Interface mutations in a minibinder designed against ubiquitin-related modifier 1

The target was ubiquitin-related modifier 1, a small ubiquitin-like protein, from fungi of the Pezizomycotina. The site comprised a largely hydrophobic surface of strands, bordered by loops and by an acidic stretch running into a helix.

Target sequence: MTTETLNIMVEFTGGLEMLFSDQRNHKLTIPQTDSKGDPVTVGWLVNYLCEEIMQDSRKDMFILDDHVRPGILVLINDADWELEGEASYVLQPNDNILFVSTLHGG

Starting sequence of the 89-residue helical minibinder: SGLSPEEIREMVREFREEDGEFLEELVRELAKYGVDLREEEEQLRAFLEMLRVKAENPTPENIEIARKTERVIELRLRRLEERLERLKQ

Modelled complex:
């Protein structure tokens, strides 16, 4: 069975990009469903970024207790992810997910 | 042309002061109804600090991030205020 995929853009700024090869923009091709057959969510994406994309061992600068750190701003297509269901938001084709922190003061 | 670095820092300082006071008020008022906002307050204070950091180096990118962050802060505070108003009724 061929797994259908999504194309999304993930953007890191405020210092987070240093965990991800100093790249701000990451165009990703990801599966539509996780290993359990459920639609992939932002929560799934956060784990995927840590396990498959991150080039730095300091995962705790991005996640805390399996959640995005409370000081990291998350925007889904320029909207506050709190309005969209946070980690439960189901990813859509061509979504833009922005993660911002103050890890780097510039 | 745009605002000077000093004007940007002043606007952010005023925003942080005003919305920081509003946040404190909402936390106190919602606590009277048994609502625990410690996590929400921690997040909003981190976002207010992000504004200060971005205003110290007001590049076009940092200004854009600050504007987005201000919008998030205002929206979350509005929702807390709406929650408080519903509890008062």
């Amino acid at each position: 069975m061929t797994t259908e995929t999504l194309n999304i853009m993930v953007e890191f700024t405020g210092g987070l990009e240093m965990l991800f090869s100093d790249q701000r923009n990451h165009k990703l091709t990801i599966p539509q469903t996780d290993s359990k057959g459920d639609p992939v969510t932002v929560g799934w994406l956060v784990n995927y970024l840590c396990e498959e994309i991150m080039q730095d061992s300091r995962k705790d600068m991005f996640i805390l207790d399996d959640h995005v750190r409370p000081g990291i701003l998350v925007l889904i297509n320029d909207a506050d992810w709190e309005l969209e269901g946070e980690a439960s938001y189901v990813l859509q084709p061509n979504d833009n997910i922005l993660f911002v922190s103050t890890l780097h003061g510039g | 042309s745009g605002l000077s670095p000093e004007e940007i820092r002043e606007m952010v300082r005023e925003f942080r002061e005003e919305d920081g006071e509003f946040l404190e008020e909402l936390v106190r008022e919602l606590a009277k109804y048994g609502v625990d906002l410690r996590e929400e307050e921690e997040q909003l204070r981190a976002f207010l600090e992000m504004l200060r950091v971005k205003a110290e180096n007001p590049t076009p990118e940092n200004i854009e991030i600050a504007r987005k962050t201000e919008r998030v802060i205002e929206l979350r505070l509005r929702r807390l205020e709406e929650r408080l108003e519903r509890l008062k009724q």

Target residues Leu73, Leu75 and Val100 formed the hydrophobic surface, and Asp78, Asp80 and Glu82 the acidic edge. From helix 2 of the starting binder, Phe47 and Met50 rested on target Leu73. From helix 3, Val72 met the same leucine, while Lys68, Arg71, Arg76 and Arg79 engaged the acidic edge.

All structures and binding effects were obtained by computation, and none was measured. Each design was made from, and compared with, the current lead, meaning the best design up to that point.

Design 1. The mutation M50E was predicted to weaken binding severely. Binder Met50, in helix 2, had lain against target Leu73, Val100, Ser101 and Thr102, whereas the glutamate variant could not be placed reliably on the target. A carboxylate was probably too costly to strip of water in this largely nonpolar setting, and the starting design remained the current lead.

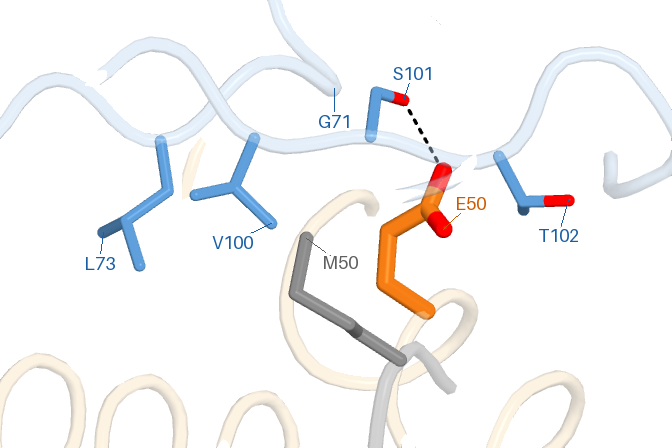
Binder mutation M50E beside target Gly71, Leu73, Val100, Ser101 and Thr102, with the old side chain in gray, the new one in orange and target residues in blue. Only one of the repeated predictions is pictured each time, with dashes for its possible hydrogen bonds; the description keeps to bonds found in a majority of the models.

Design 2. With F22R, predicted affinity was essentially unchanged. Neither phenylalanine nor arginine at this helix 1 position made a lasting contact with the target, which probably explained why so large a chemical change mattered so little. The mutation was not retained.

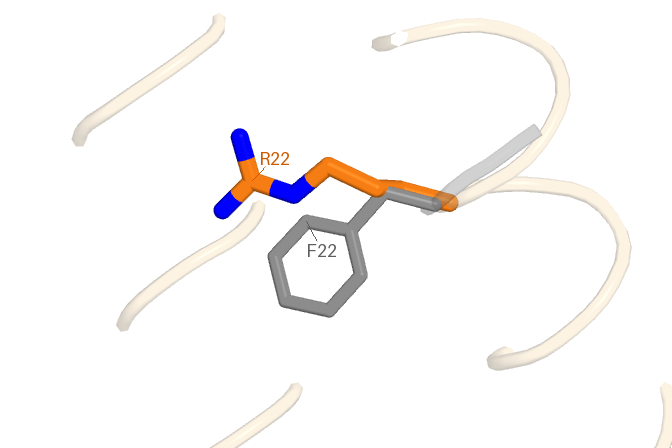
Binder mutation F22R, with no target residue near enough to be drawn.

Design 3. The combination of A46G, L75M and R76L was computed to be highly unfavorable. In the current lead, Ala46 of helix 2 grazed target Gly71, while in helix 3 Leu75 lay against target Leu83 and Arg76 formed salt bridges with target Asp80 and Glu82. The variant had no well-defined binding mode. Loss of the salt bridges was a plausible cause, although glycine can also destabilize a helix and the effects could not be separated. All three mutations were discarded.

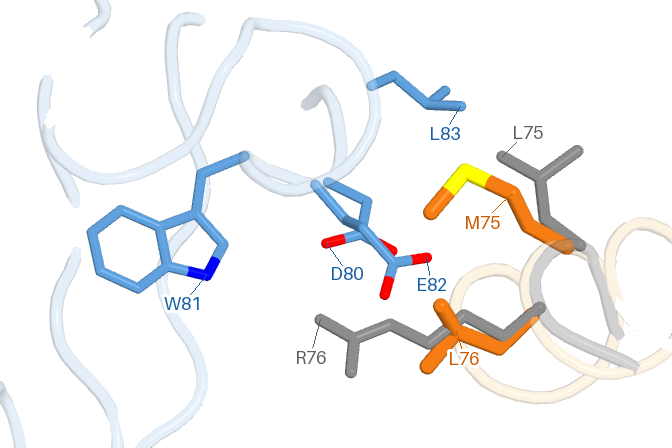
Binder mutations R76L and L75M, superimposed on the earlier design's pose, near target Asp80, Trp81, Glu82 and Leu83.

Design 4. Together, F47Y, M50H and R71L were predicted to diminish binding greatly. Binder Phe47 and Met50 had covered target Leu73, and binder Arg71 had formed a hydrogen bond with the backbone of target Asp78. No dependable complex emerged for the variant, which was set aside. It added polarity opposite the hydrophobic surface and removed a charge opposite the acidic edge, and either change might have contributed.

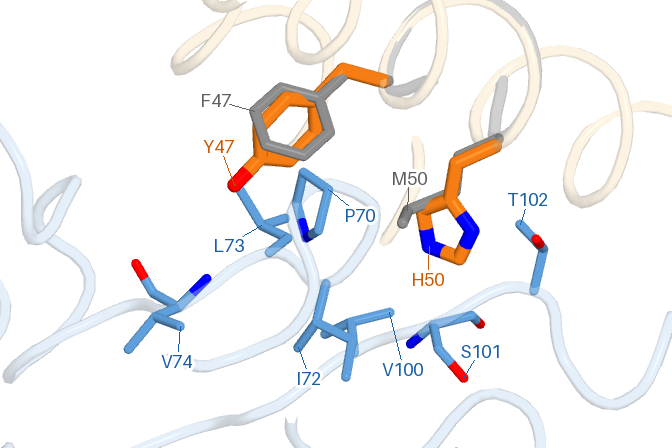
Binder mutations M50H and F47Y, overlaid on the earlier design's pose, with target residues including Ile72, Leu73, Val100 and Thr102.

Design 5. L75E was predicted to strengthen binding. The binder's leucine, in helix 3, had contacted target Leu83, whereas the glutamate sat close to target Asp80, a pairing of like charges that did not itself explain the gain. Binder Arg79, one helical turn away, acquired a salt bridge with target Asp80, so the glutamate may have helped indirectly by positioning that arginine. This design became the current lead.

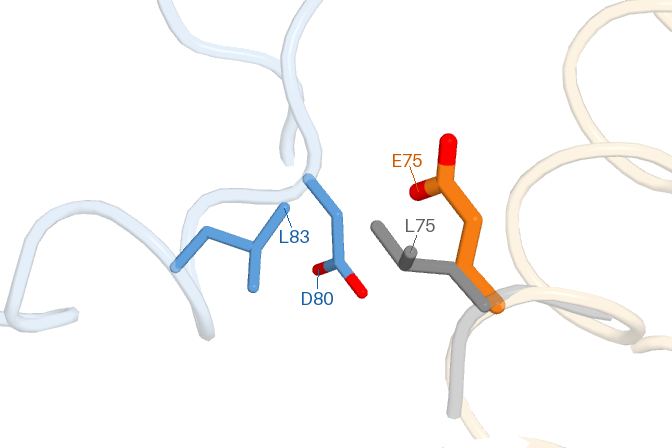
Binder mutation L75E with target Asp80 and Leu83.

Design 6. Predicted affinity was far lower with E42R, R71F and R76K. Binder Glu42, in helix 2, had only brushed target Pro70, but binder Arg71 had held target Asp78 through both a backbone hydrogen bond and a salt bridge, and binder Arg76 had paired with target Asp80 and Glu82. The variant's position on the target was uncertain, and it was dropped. Phenylalanine cannot supply those polar bonds and lysine offers fewer hydrogen bonds than arginine, making the arginine replacements likely, though unproven, causes.

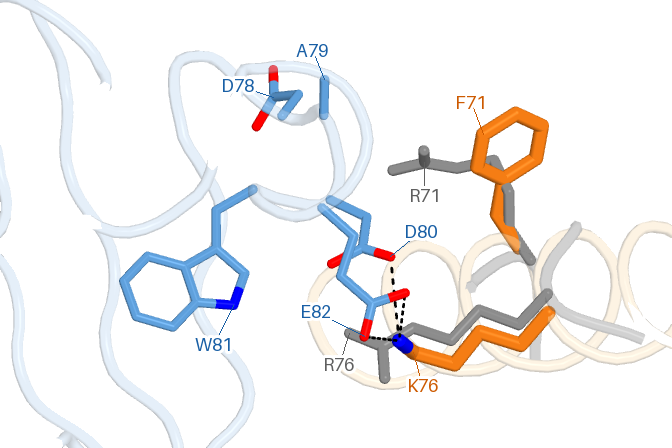
Binder mutations R76K and R71F beside the target segment from Asp78 to Glu82.

Design 7. A design carrying R52H, K54R and T69R was predicted to weaken binding sharply. Binder Arg52, in helix 2, had made no persistent contact, while Lys54 in the same helix and Thr69 in helix 3 had only skimmed target Gly14 and Leu73, respectively. These sparse contacts did little to explain why no credible bound arrangement was found. An arginine at position 69 may have crowded the hydrophobic surface, but it was not tested alone. The current lead was kept.

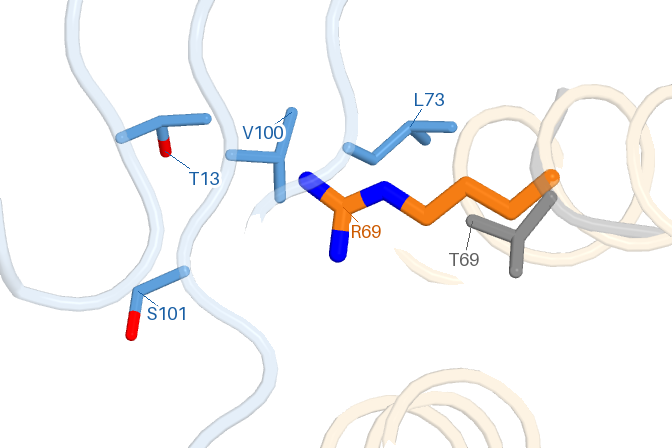
Binder mutation T69R, placed on the earlier design's pose, with target Thr13, Leu73, Val100 and Ser101.

Design 8. The mutation T69A was predicted to boost binding. Like the threonine before it, the alanine made only marginal contact with target Leu73. The gains appeared elsewhere, as binder Val53 reached target His104 and binder Lys68 reached target Leu98. A smaller side chain without a hydroxyl perhaps allowed the neighboring residues to settle more closely. The current lead now carried T69A and L75E.

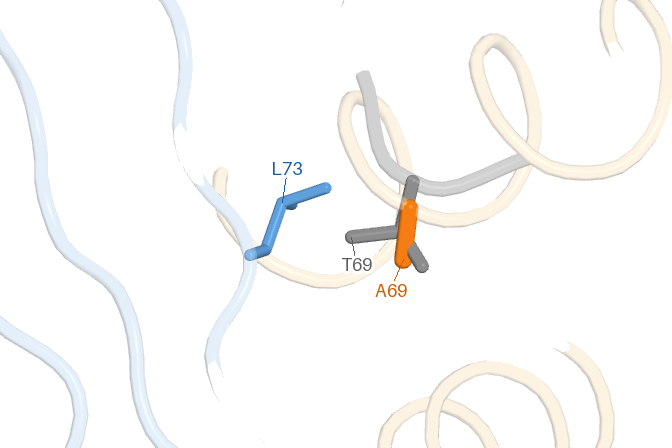
Binder mutation T69A next to target Leu73.

Design 9. Q43T was computed to be roughly neutral. Glutamine and threonine at this helix 2 position both rested against target Pro70, suggesting that the shorter side chain was enough to preserve the contact. The current lead did not change.

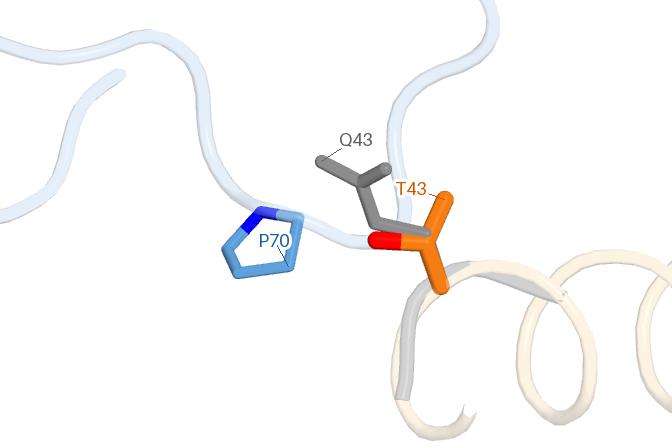
Binder mutation Q43T next to target Pro70.

Design 10. For F47Y alone, predicted affinity was lower. Binder Phe47 had contacted both Ile72 and Leu73 of the target, whereas tyrosine kept only the contact with Leu73. The added hydroxyl gained no hydrogen bond to the target and may have displaced the ring, so phenylalanine was retained.

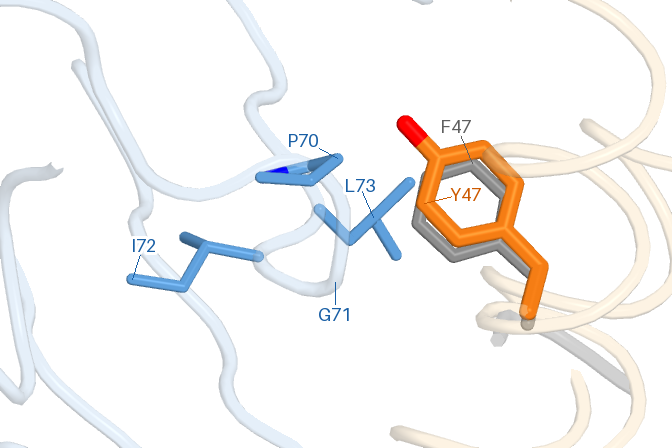
Binder mutation F47Y with target Pro70, Gly71, Ile72 and Leu73.

Design 11. Introducing M50K, K54Q and E61S was predicted to diminish binding markedly. Binder Lys50 gave up the methionine's contacts with target Leu73, Val100 and Ser101, lying against Gly14 and Thr102 and bonding to the backbone of Leu103. Binder Gln54 lost the lysine's faint contacts, and position 61 in helix 3 exchanged a hydrogen bond to target Thr13 for one to Arg24. The binder shifted, and its Phe47 parted from target Ile72. The result was consistent with charge being poorly tolerated at position 50, as in design 1, although the other mutations could have contributed. None was kept.

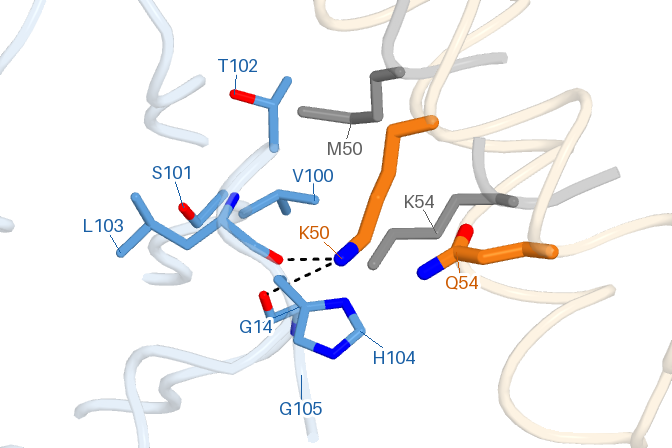
Binder mutations M50K and K54Q with target Gly14 and the target segment from Val100 to Gly105.

Design 12. The combination of Q43T, K54F and R78D was computed to be favorable. Where binder Lys54 had made only glancing contacts, phenylalanine lay against target Gly14 and Val100. Binder Thr43 formed a hydrogen bond with the backbone of target Pro70, while binder position 78, in helix 3, had no stable contact before or after. Binder Val53 gained contact with target Thr102, although some interactions lapsed, including the hydrogen bond from binder Glu61 to target Thr13. The new aromatic packing offered an appealing explanation, since Q43T alone had been neutral, but K54F was never isolated. All three mutations entered the current lead.

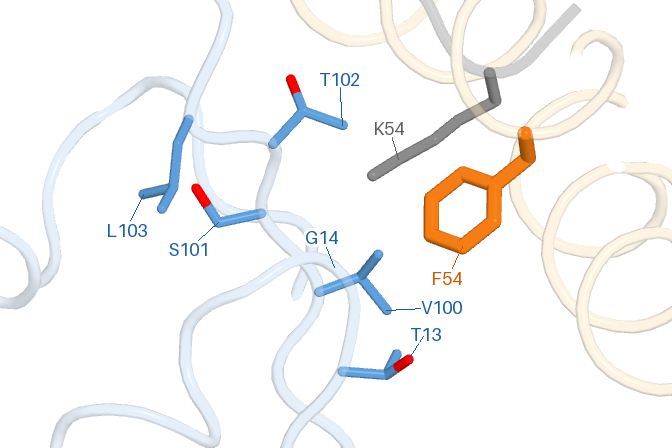
Binder mutation K54F with target Thr13, Gly14 and Val100 through Leu103.

Design 13. E17A left predicted affinity about the same. As at position 22, neither the old nor the new helix 1 side chain engaged the target consistently, and the mutation was not carried forward.

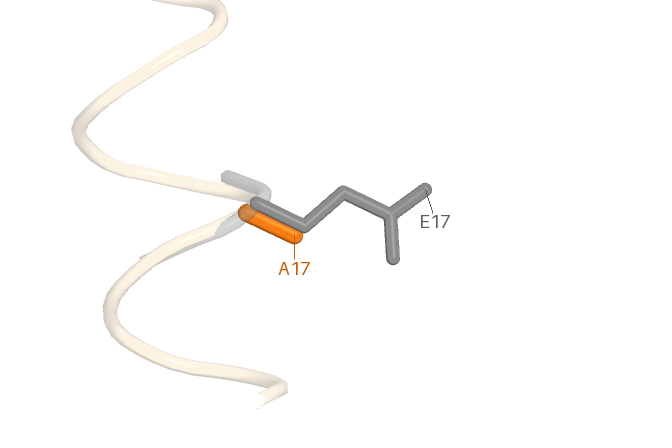
Binder mutation E17A, with no target residue within drawing distance.

Design 14. M50Y was predicted to weaken binding. The binder's tyrosine formed hydrogen bonds with the backbone of target Gly71 and Val100 and lay along Val100, Ser101 and Thr102, but it lost the methionine's contact with Leu73. The new polar bonds apparently did not compensate for the fit of a flexible, nonpolar side chain, and Met50 stayed.

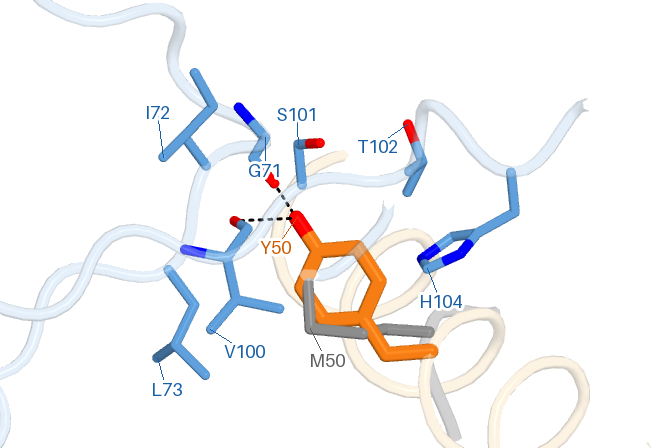
Binder mutation M50Y among target residues including Gly71, Leu73, Val100, Ser101 and Thr102.

Design 15. With V72F, predicted affinity was much lower. The phenylalanine, in helix 3, kept the valine's contacts with target Leu73 and Asp80 and also reached target Leu75. However, binder Thr43 lost its hydrogen bond to target Pro70, and binder Arg71 its salt bridge with target Asp78. The ring was probably too bulky for the space and disturbed the seating of both helices. Valine was retained.

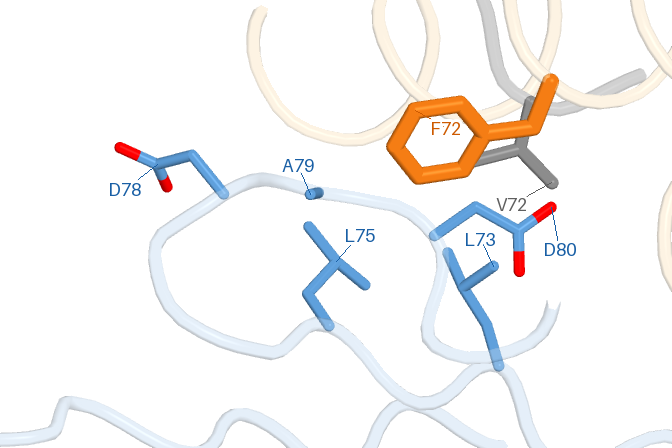
Binder mutation V72F with target Leu73, Leu75, Asp78, Ala79 and Asp80.

Design 16. The mutation F47N was computed to be unfavorable. The asparagine still touched target Leu73 and formed a hydrogen bond with the backbone of Gly71, but it no longer reached Ile72. Binder Thr43 also lost its bond to target Pro70, and binder Val72 moved from target Leu73 to Leu75. Together with design 10, this suggested that position 47 was best served by a wholly nonpolar ring, and the current lead stood.

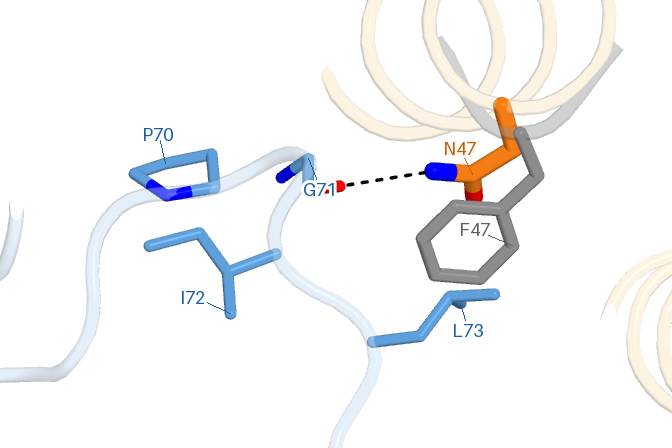
Binder mutation F47N beside target Pro70, Gly71, Ile72 and Leu73.

Design 17. T43I was predicted to diminish binding. Lacking a hydroxyl, isoleucine gave up the hydrogen bond to target Pro70 and settled against Gly71 and Leu73. The binder moved, making some new contacts, but its Phe47 and Met50 both left target Leu73. Since glutamine and threonine had each been tolerated here, a hydrophobic residue may have competed with these side chains for the same surface. The mutation was rejected.

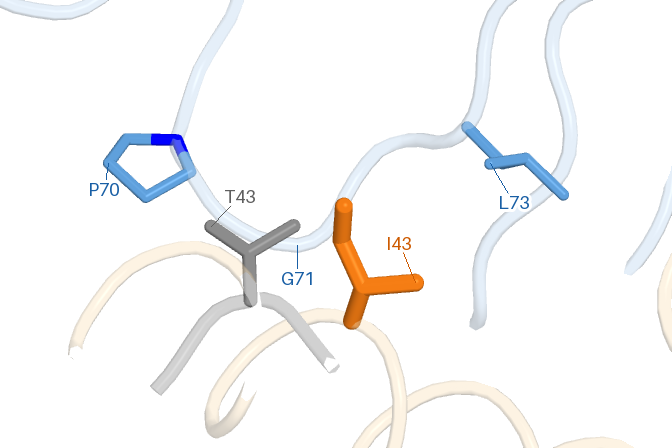
Binder mutation T43I with target Pro70, Gly71 and Leu73.

The best design overall was design 12, which differed from the start by Q43T, K54F, T69A, L75E and R78D. Its predicted affinity was far higher than that of the starting binder, and its interface was modelled with confidence.

Final sequence: SGLSPEEIREMVREFREEDGEFLEELVRELAKYGVDLREEEETLRAFLEMLRVFAENPTPENIEIARKAERVIEERLDRLEERLERLKQ

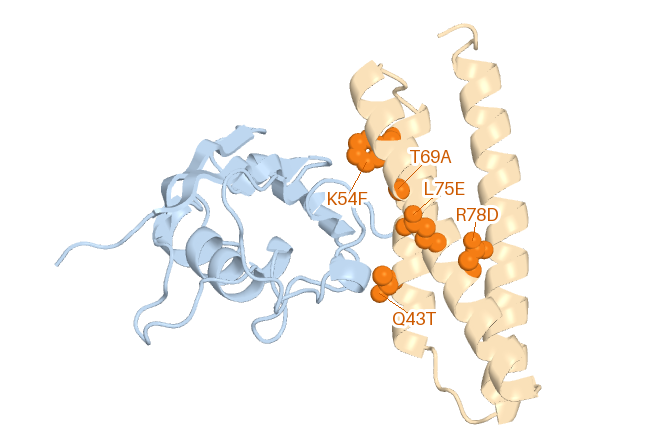
The whole final complex, with the target in pale blue, the binder in pale orange and side chains that differ from the start as orange spheres.

Overall, the predictions favored a closely fitted nonpolar center, with binder Phe47, Met50 and Val72 gathered around target Leu73. In the best design, binder Phe54 and Ile65 extended this cover over target Val100, and binder Val53 met target Thr102. Position 69 did better with a small alanine than with threonine, and position 43 suited a polar side chain, such as a threonine able to bond to the backbone of target Pro70.

Opposite target Asp78, Asp80 and Glu82, the favored designs kept long, basic side chains at binder Lys68, Arg71, Arg76 and Arg79, although none of these was mutated alone. Glutamate was preferred to leucine at binder position 75, possibly as a support for Arg79, while the two mutations in helix 1 made little difference. The predictions argued against charge or a bulky polar ring at position 50, polar groups at 47, a large ring at 72, isoleucine at 43 and, less certainly, replacement of Arg71 or Arg76. At positions 47 and 50, new hydrogen bonds did not raise predicted affinity when they came at the expense of hydrophobic packing.